# Designing a minibinder against 6-carboxy-5,6,7,8-tetrahydropterin synthase

The target was 6-carboxy-5,6,7,8-tetrahydropterin synthase from Acidobacteriota.

Target sequence: MPIAHFTRRYRLSASHRLHAPSLNDQQNRDTYGKCNNPYGHGHNYFVEVTVAGPIDPETGFVVDMPKLDALAKRELIDRFDAQHMNADPVFNGDFVPSTENLGIEVERVFRRAVPLLDPTCQLRLHRIRIEETKNNSFDLLAPGQIDALIPHEQHALQPIA

Starting binder: SNYNEKEREELLKLLDEVVQKMKKKGYSEEVIQRVINEFLFAIDETDMPFELIKEILIDWLKQ

This is the structural model for those sequences.
Amino acid sequence: MPIAHFTRRYRLSASHRLHAPSLNDQQNRDTYGKCNNPYGHGHNYFVEVTVAGPIDPETGFVVDMPKLDALAKRELIDRFDAQHMNADPVFNGDFVPSTENLGIEVERVFRRAVPLLDPTCQLRLHRIRIEETKNNSFDLLAPGQIDALIPHEQHALQPIA
Amino acid sequence: SNYNEKEREELLKLLDEVVQKMKKKGYSEEVIQRVINEFLFAIDETDMPFELIKEILIDWLKQ
Repeated sequence: MPIAHFTRRYRLSASHRLHAPSLNDQQNRDTYGKCNNPYGHGHNYFVEVTVAGPIDPETGFVVDMPKLDALAKRELIDRFDAQHMNADPVFNGDFVPSTENLGIEVERVFRRAVPLLDPTCQLRLHRIRIEETKNNSFDLLAPGQIDALIPHEQHALQPIA
Repeated sequence: SNYNEKEREELLKLLDEVVQKMKKKGYSEEVIQRVINEFLFAIDETDMPFELIKEILIDWLKQ
């Protein structure tokens, strides 16, 4: 059964300020520059969610797109679009709302939920990609992708049972 | 577990309803067991928020 990858792309606009409590004011200004502005600033993001799984022989699809879109609406769009990201509880302490840390949070949420969107529980998150600008992007490979670079035995042939 | 006893009991009741629906639809025992195992893993071994996994289970019941 072929394993295929499928990507959905979601748009959101959000503001943020990058400020780490463990750094003093000068360290924060030096580290984050304009992103340390106390009033914050905004970005338009495109967030790509790539899932991987078998192609369903009955439907010809890898994923139920409405289910993936509903997850993204709840956990990405409703949460961050038109919001100040610093207000989200996940961005506390030194976990500042950088593009990288946004990607880490999105990967965490989708990694644990994506398998439950498939009626046979074989779907896995493959990659989160965030485009902050036309020229700037961040890619986070899910742990299973990293494991794919390691010999088959180390992926552990996990029985589904 | 991420959930108190009452929350976990609620999720397990929803999962049982999903399983009964899958049996009525004619899913094999192997597939049903895999679904059970994946949901139990999410409930017991991850930090998935209660409201998220509950909403996912409800979505399964709408199918």

Every structure and outcome below was predicted by computation, and none was measured in an assay.

## Helix 3 and the approach from helix 2

The first trial, Gln63Asn, shortened the binder's terminal residue, which hydrogen-bonded to target Lys67. Under this mutation, the predicted interface became neither stronger nor weaker, and the starting design remained the incumbent. Asn63 only grazed the lysine, while binder Leu52 gained contact with target Leu71. The hydrogen bond was probably worth little, or the new packing offset its loss.

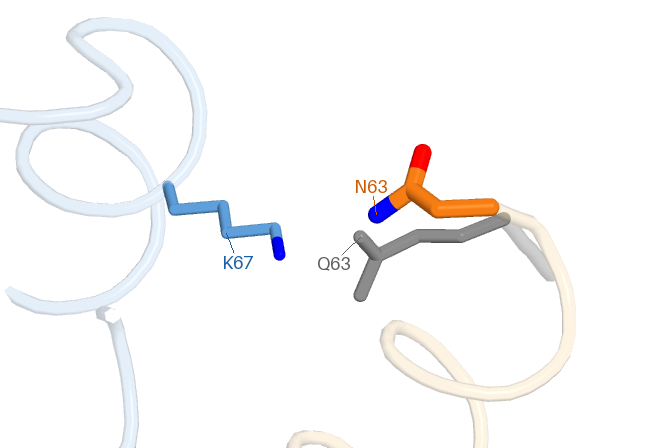
Gln63Asn beside target Lys67, with the old side chain gray, the new one orange and the target blue. Here and below, any dashes link polar atoms that lie close in one sampled model; only those that persist from model to model count as bonds in the text.

Met48Tyr changed a binder loop residue that lay against target Arg112, Ala113 and Leu116. The prediction was a probable impairment. The variant could not be placed reliably, but a rigid aromatic ring may fit this patch less readily than flexible methionine.

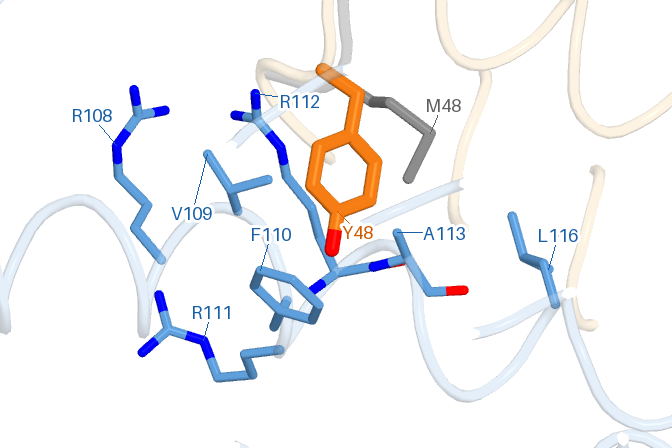
Met48Tyr, laid onto the earlier design's pose, near target Arg112, Ala113 and Leu116.

In Ala42Glu/Asp47His, the original alanine barely reached target Leu116, whereas the aspartate formed salt bridges with target Arg108 and Arg112 and a backbone hydrogen bond to the latter. With this pair, predicted binding suffered. No dependable pose emerged. Losing the charge beside the arginines was a plausible cause, as was placing a carboxylate near a leucine.

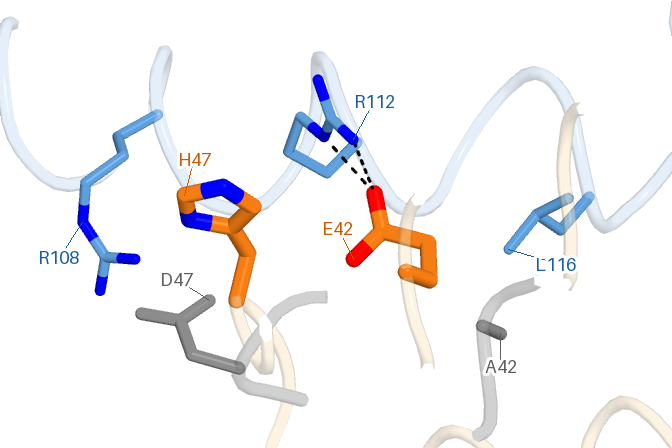
Ala42Glu/Asp47His with target Arg108, Arg112 and Leu116.

Lys62Ser replaced a residue of binder helix 3 that had no persistent contact with the target. The result was a better binder in the model, and it became the incumbent. Ser62 made no persistent contact either, although binder Thr46 now rested against target Arg112. The contacts at the mutated site did not explain the gain.

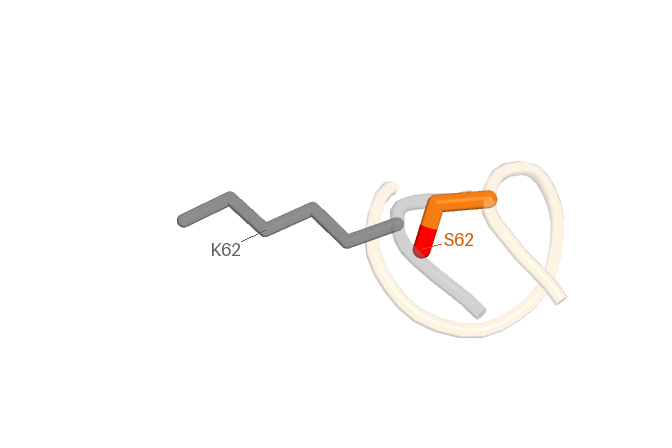
Lys62Ser, with no target residue near enough to be drawn.

Asp59Glu lengthened a binder side chain that formed a salt bridge with target Lys67. After this mutation, the binder was expected to hold the target more loosely than the incumbent did. Its pose was uncertain. Since the charge was conserved, the extra length or flexibility may have been responsible.

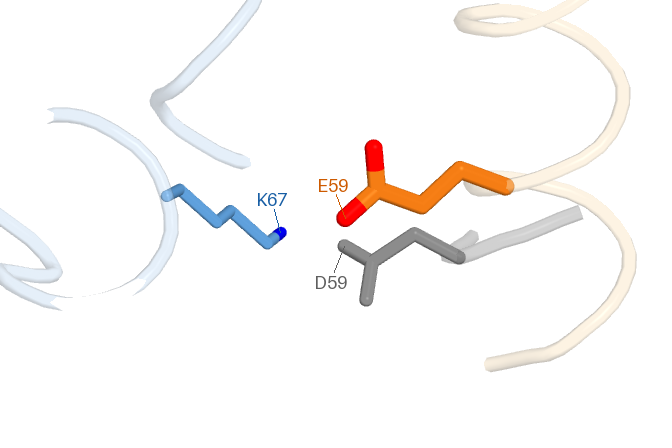
Asp59Glu beside target Lys67.

## Helix 2 and its neighbors across the binding face

Phe41Ile removed a binder ring that leaned on Ile160, near the target's C terminus. Modeling suggested that the binder lost affinity. Ile41 met target Arg112 instead, the pose shifted, and binder Asp47 gained a backbone hydrogen bond to target Arg108. Binder Met48, however, parted from target Leu116, a loss of hydrophobic packing that may have outweighed the new contacts.

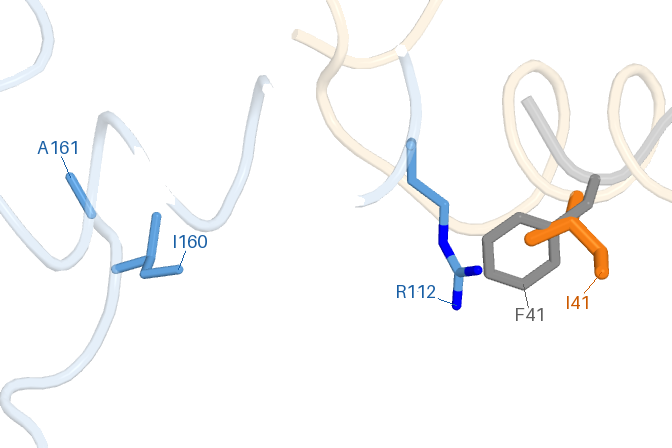
Phe41Ile with target Arg112, Ile160 and Ala161.

Leu40Lys/Leu52Gln replaced two binder leucines, the first without a lasting target contact and the second packed against target Arg74 and Glu75. Under these mutations, the computed interface became much weaker. No reliable pose was found. Leucine can cover the aliphatic stems of charged residues, which glutamine probably did less well, but Lys40 might also have disturbed the binder's own fold.

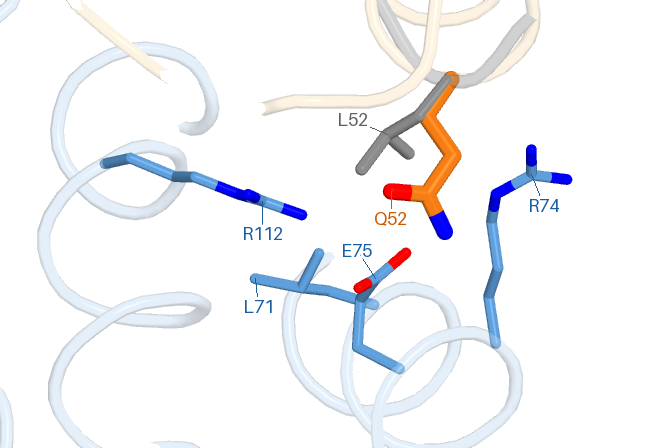
Leu52Gln, laid onto the earlier design's pose, with target Leu71, Arg74, Glu75 and Arg112.

Glu38Leu altered a helix 2 residue that touched target Cys121 and formed a salt bridge with target Arg124. The model indicated a probable impairment, and a large one. The variant had no well-defined placement. Leucine offered similar bulk without the charge, suggesting that the salt bridge mattered.

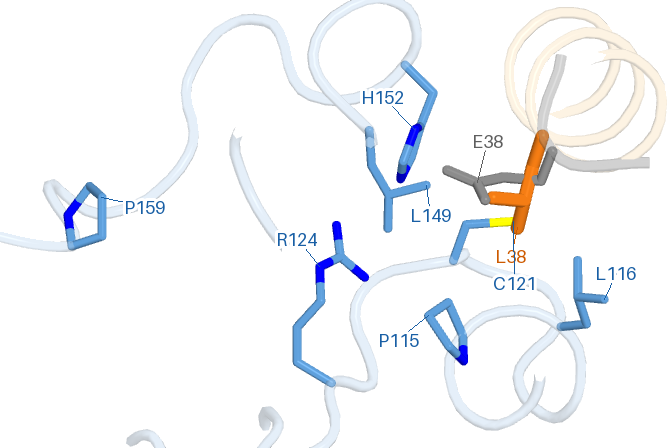
Glu38Leu among target residues including Pro115, Leu116, Cys121 and Arg124.

Glu38Ala/Phe41Tyr trimmed the same glutamate and added a hydroxyl to the ring that contacted target Ile160. Here, modeled binding suffered. The pose was again unresolved. The result was consistent with a need for an acid opposite target Arg124, although the tyrosine's share could not be separated.

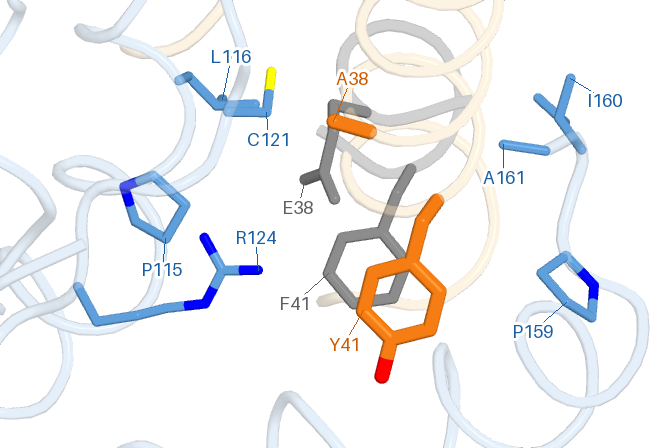
Glu38Ala/Phe41Tyr near target Cys121, Arg124 and Ile160.

Thr46Asp/Leu52Asn changed the binder threonine resting on target Arg112 and the leucine lying across target Arg74 and Glu75. The prediction was a far worse binder. With no trustworthy pose, a salt bridge from Asp46 could not be assessed. Both polar replacements of Leu52 had now accompanied large losses, hinting at a hydrophobic preference, though neither was tested alone.

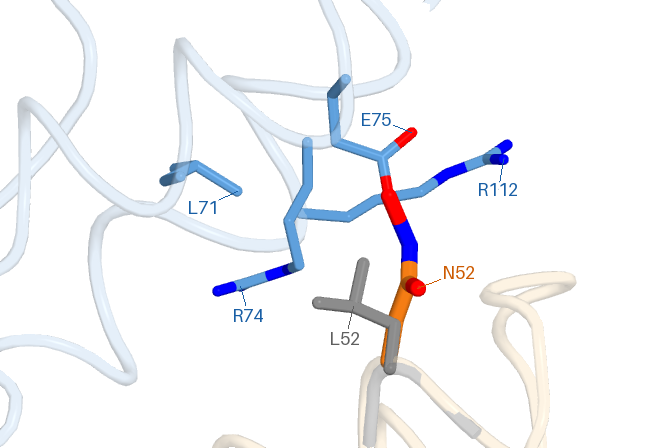
Leu52Asn with target Leu71, Arg74, Glu75 and Arg112.

Glu38Gly/Glu51Val removed the binder's partner for target Arg124 and a second glutamate that merely brushed target Arg74. Afterward, the binder was predicted to grip more loosely than the incumbent. Gly38 scarcely reached target Leu116 and Pro119, and Val51 had no stable contact. The pose shifted: binder Ala42 and Leu52 found new packing, but target Thr120 lost its contact with binder Val31 and traded its hydrogen bond from binder Arg34 for simple packing. The missing salt bridge probably contributed, and glycine may have loosened the helix.

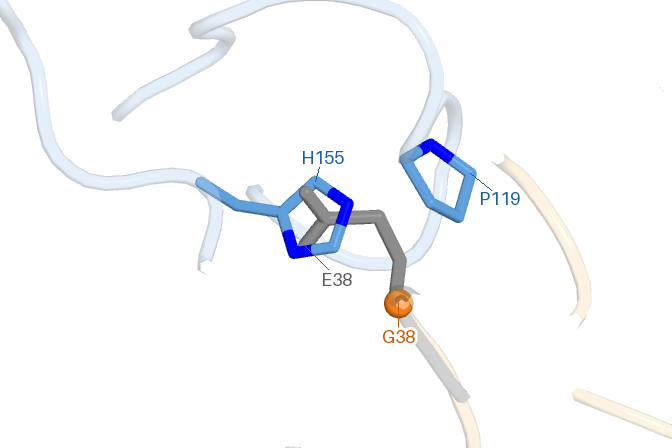
Glu38Gly, with the old binder laid onto the new pose, near target Pro119 and His155.

## Around target Leu116 and the nearby arginines

Trp60His changed a helix 3 residue that hydrogen-bonded to the backbone of target Leu116 and packed against that residue and target Asp118, Pro119 and Cys121. Modeling suggested a large gain in affinity, and this variant, still carrying Ser62, became the incumbent. His60 kept the hydrogen bond and the proline contact, while binder Tyr27 and Val35 gained contact with target Thr120. The smaller ring retained an NH donor and may have let the target loop settle closer to helix 2.

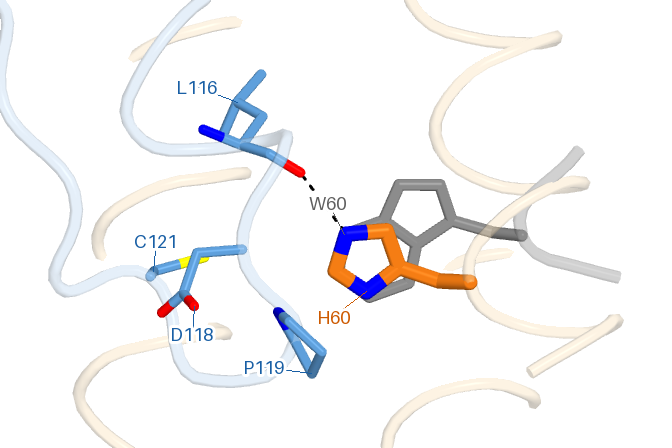
Trp60His with target Leu116, Asp118, Pro119 and Cys121.

Phe41Met replaced a ring that, in the new incumbent, lay against target His152. Under this mutation, the predicted interface became much weaker. Met41 contacted target Arg112 and binder Glu38 reached target Pro115, but binder Asp47 lost its salt bridge to that arginine. Both isoleucine and methionine at position 41 had thus moved onto target Arg112, perhaps disturbing the binder loop's contacts there.

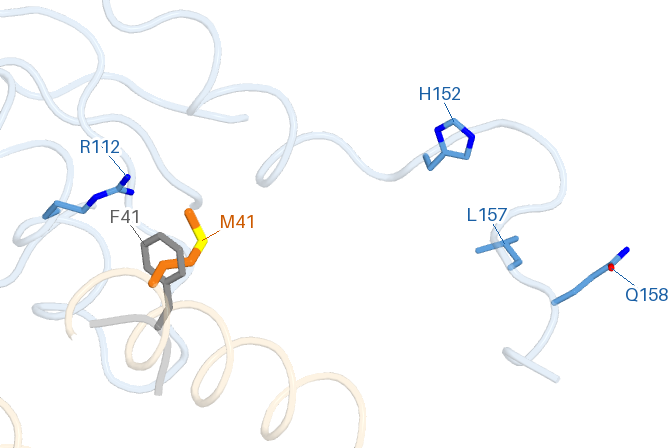
Phe41Met with target Arg112, His152, Leu157 and Gln158.

Asp47Asn/Ile56Thr neutralized the partner of target Arg108 and Arg112 and put a polar group in place of the isoleucine on target Leu116. The computed verdict was a probable severe impairment. Asn47 only packed against target Arg108, while Thr56 still touched the leucine. New contacts, including a salt bridge from binder Glu45 to target Arg112, apparently could not replace the lost charge pairing, the lost hydrophobic surface, or both.

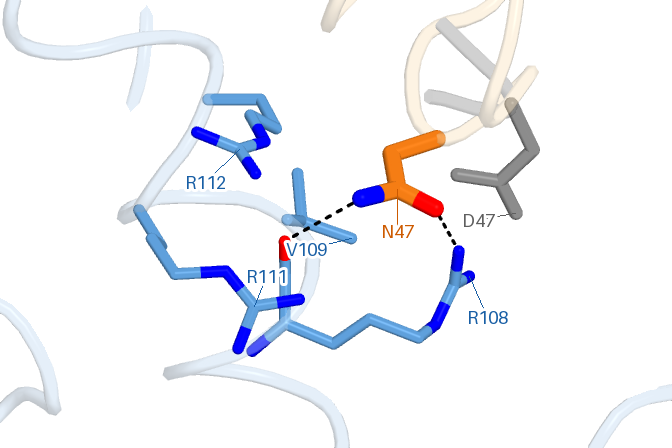
Asp47Asn with target Arg108, Val109, Arg111 and Arg112.

Val35Ser/Pro49Tyr replaced a binder valine seated on target Thr120 and Cys121 and a loop proline that grazed target Arg112. In this case, predicted binding suffered greatly. Tyr49 hydrogen-bonded to target Glu105 and Arg108, but Ser35 hardly touched target Pro119 and Cys121. The pose shifted, bringing binder Met22 and Tyr27 onto target Pro119 and separating binder Leu52 from target Arg74. Losing the valine's packing or the proline's rigidity may have cost more than the new bonds supplied.

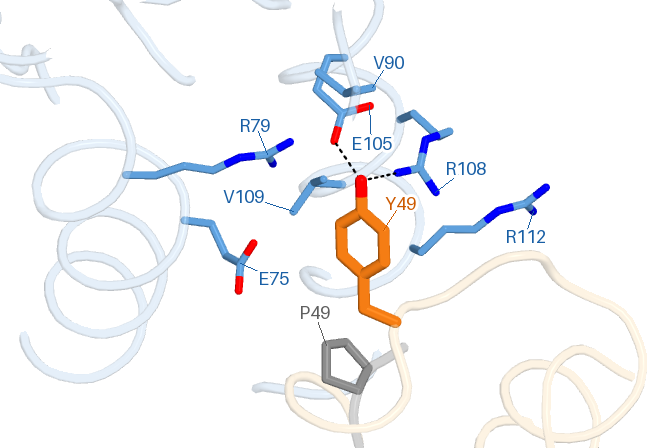
Pro49Tyr among target residues including Glu105, Arg108 and Arg112.

Phe39Met/Ile56Val changed two binder residues that both pressed against target Leu116. The model returned a far worse binder. Both replacements still touched the leucine, so the contacts alone did not explain the loss. Smaller side chains may have enclosed it less snugly.

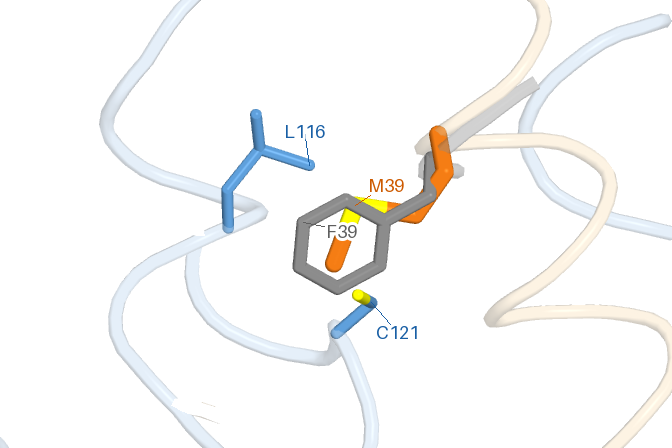
Phe39Met with target Leu116 and Cys121.

## The edges at target Thr120 and Arg74

Val31Asp/Glu55Asp altered a binder valine touching target Thr120 and shortened the glutamate paired with target Arg74. After these mutations, the binder was expected to hold on more tightly than the incumbent, which it replaced. Both contacts survived, and binder Phe39 gained one with target Cys121. A shorter salt-bridging side chain may have lost less freedom on binding, or Asp31 may have suited the partly polar threonine, but neither mutation was isolated.

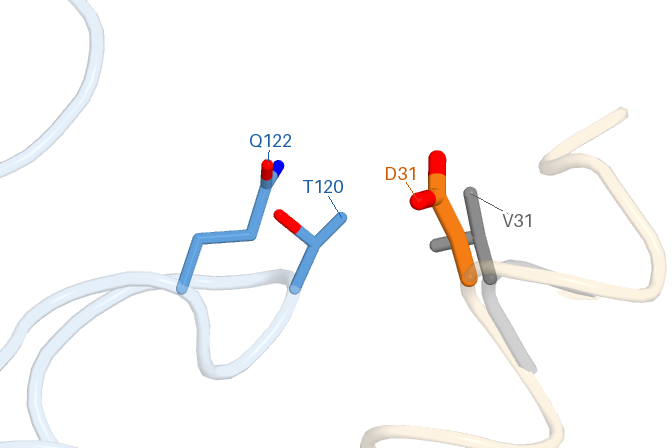
Val31Asp with target Thr120 and Gln122.

Tyr27Lys replaced a binder loop residue whose side chain rested on target Thr120. Modeling suggested that the binder lost affinity, and the incumbent was retained. Lys27 made no lasting contact, probably because a flexible, charged chain favored solvent over the surface that tyrosine had covered.

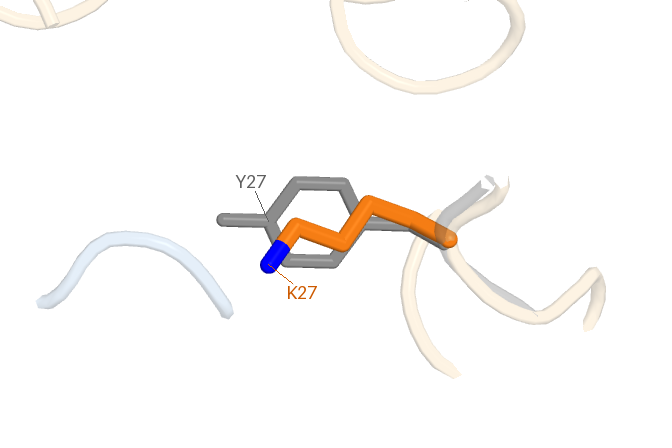
Tyr27Lys, with the old binder laid onto the new pose and no target residue near enough to be drawn.

## The interface as a whole

The best design carried Val31Asp/Glu55Asp/Trp60His/Lys62Ser. It was predicted to bind far better than the starting design, and its interface was modeled with confidence.

Final binder: SNYNEKEREELLKLLDEVVQKMKKKGYSEEDIQRVINEFLFAIDETDMPFELIKDILIDHLSQ

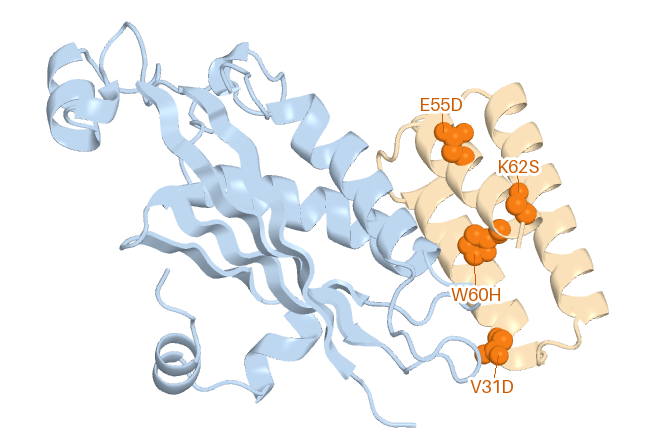
The final complex, with the target pale blue, the binder pale orange and the side chains that differ from the start as orange spheres.

The predictions favored a hydrophobic center, with binder Phe39, Met48 and Ile56 around target Leu116 and binder Leu52 against target Leu71, Arg74 and Glu75. Along the target loop from Pro119 to Gln122, the preferred design placed binder Tyr27, Asp31 and Val35, with binder Arg34 bonding to the backbone. At binder position 60, compact histidine was strongly preferred to tryptophan as the partner for the backbone of target Leu116.

Around this center, the models favored binder acids facing target arginines: Glu38 with Arg124, Asp47 with Arg108 and Arg112, and Asp55 with Arg74. Single binder mutations argued against leucine at 38, isoleucine or methionine in place of Phe41, tyrosine at 48, lysine at 27 and a longer acid at 59, and they supported serine at 62 for no evident structural reason. Paired mutations suggested, less certainly, that a binder should also avoid losing the charge at 47, making 35 or 52 polar, or shrinking the side chains at 39 and 56.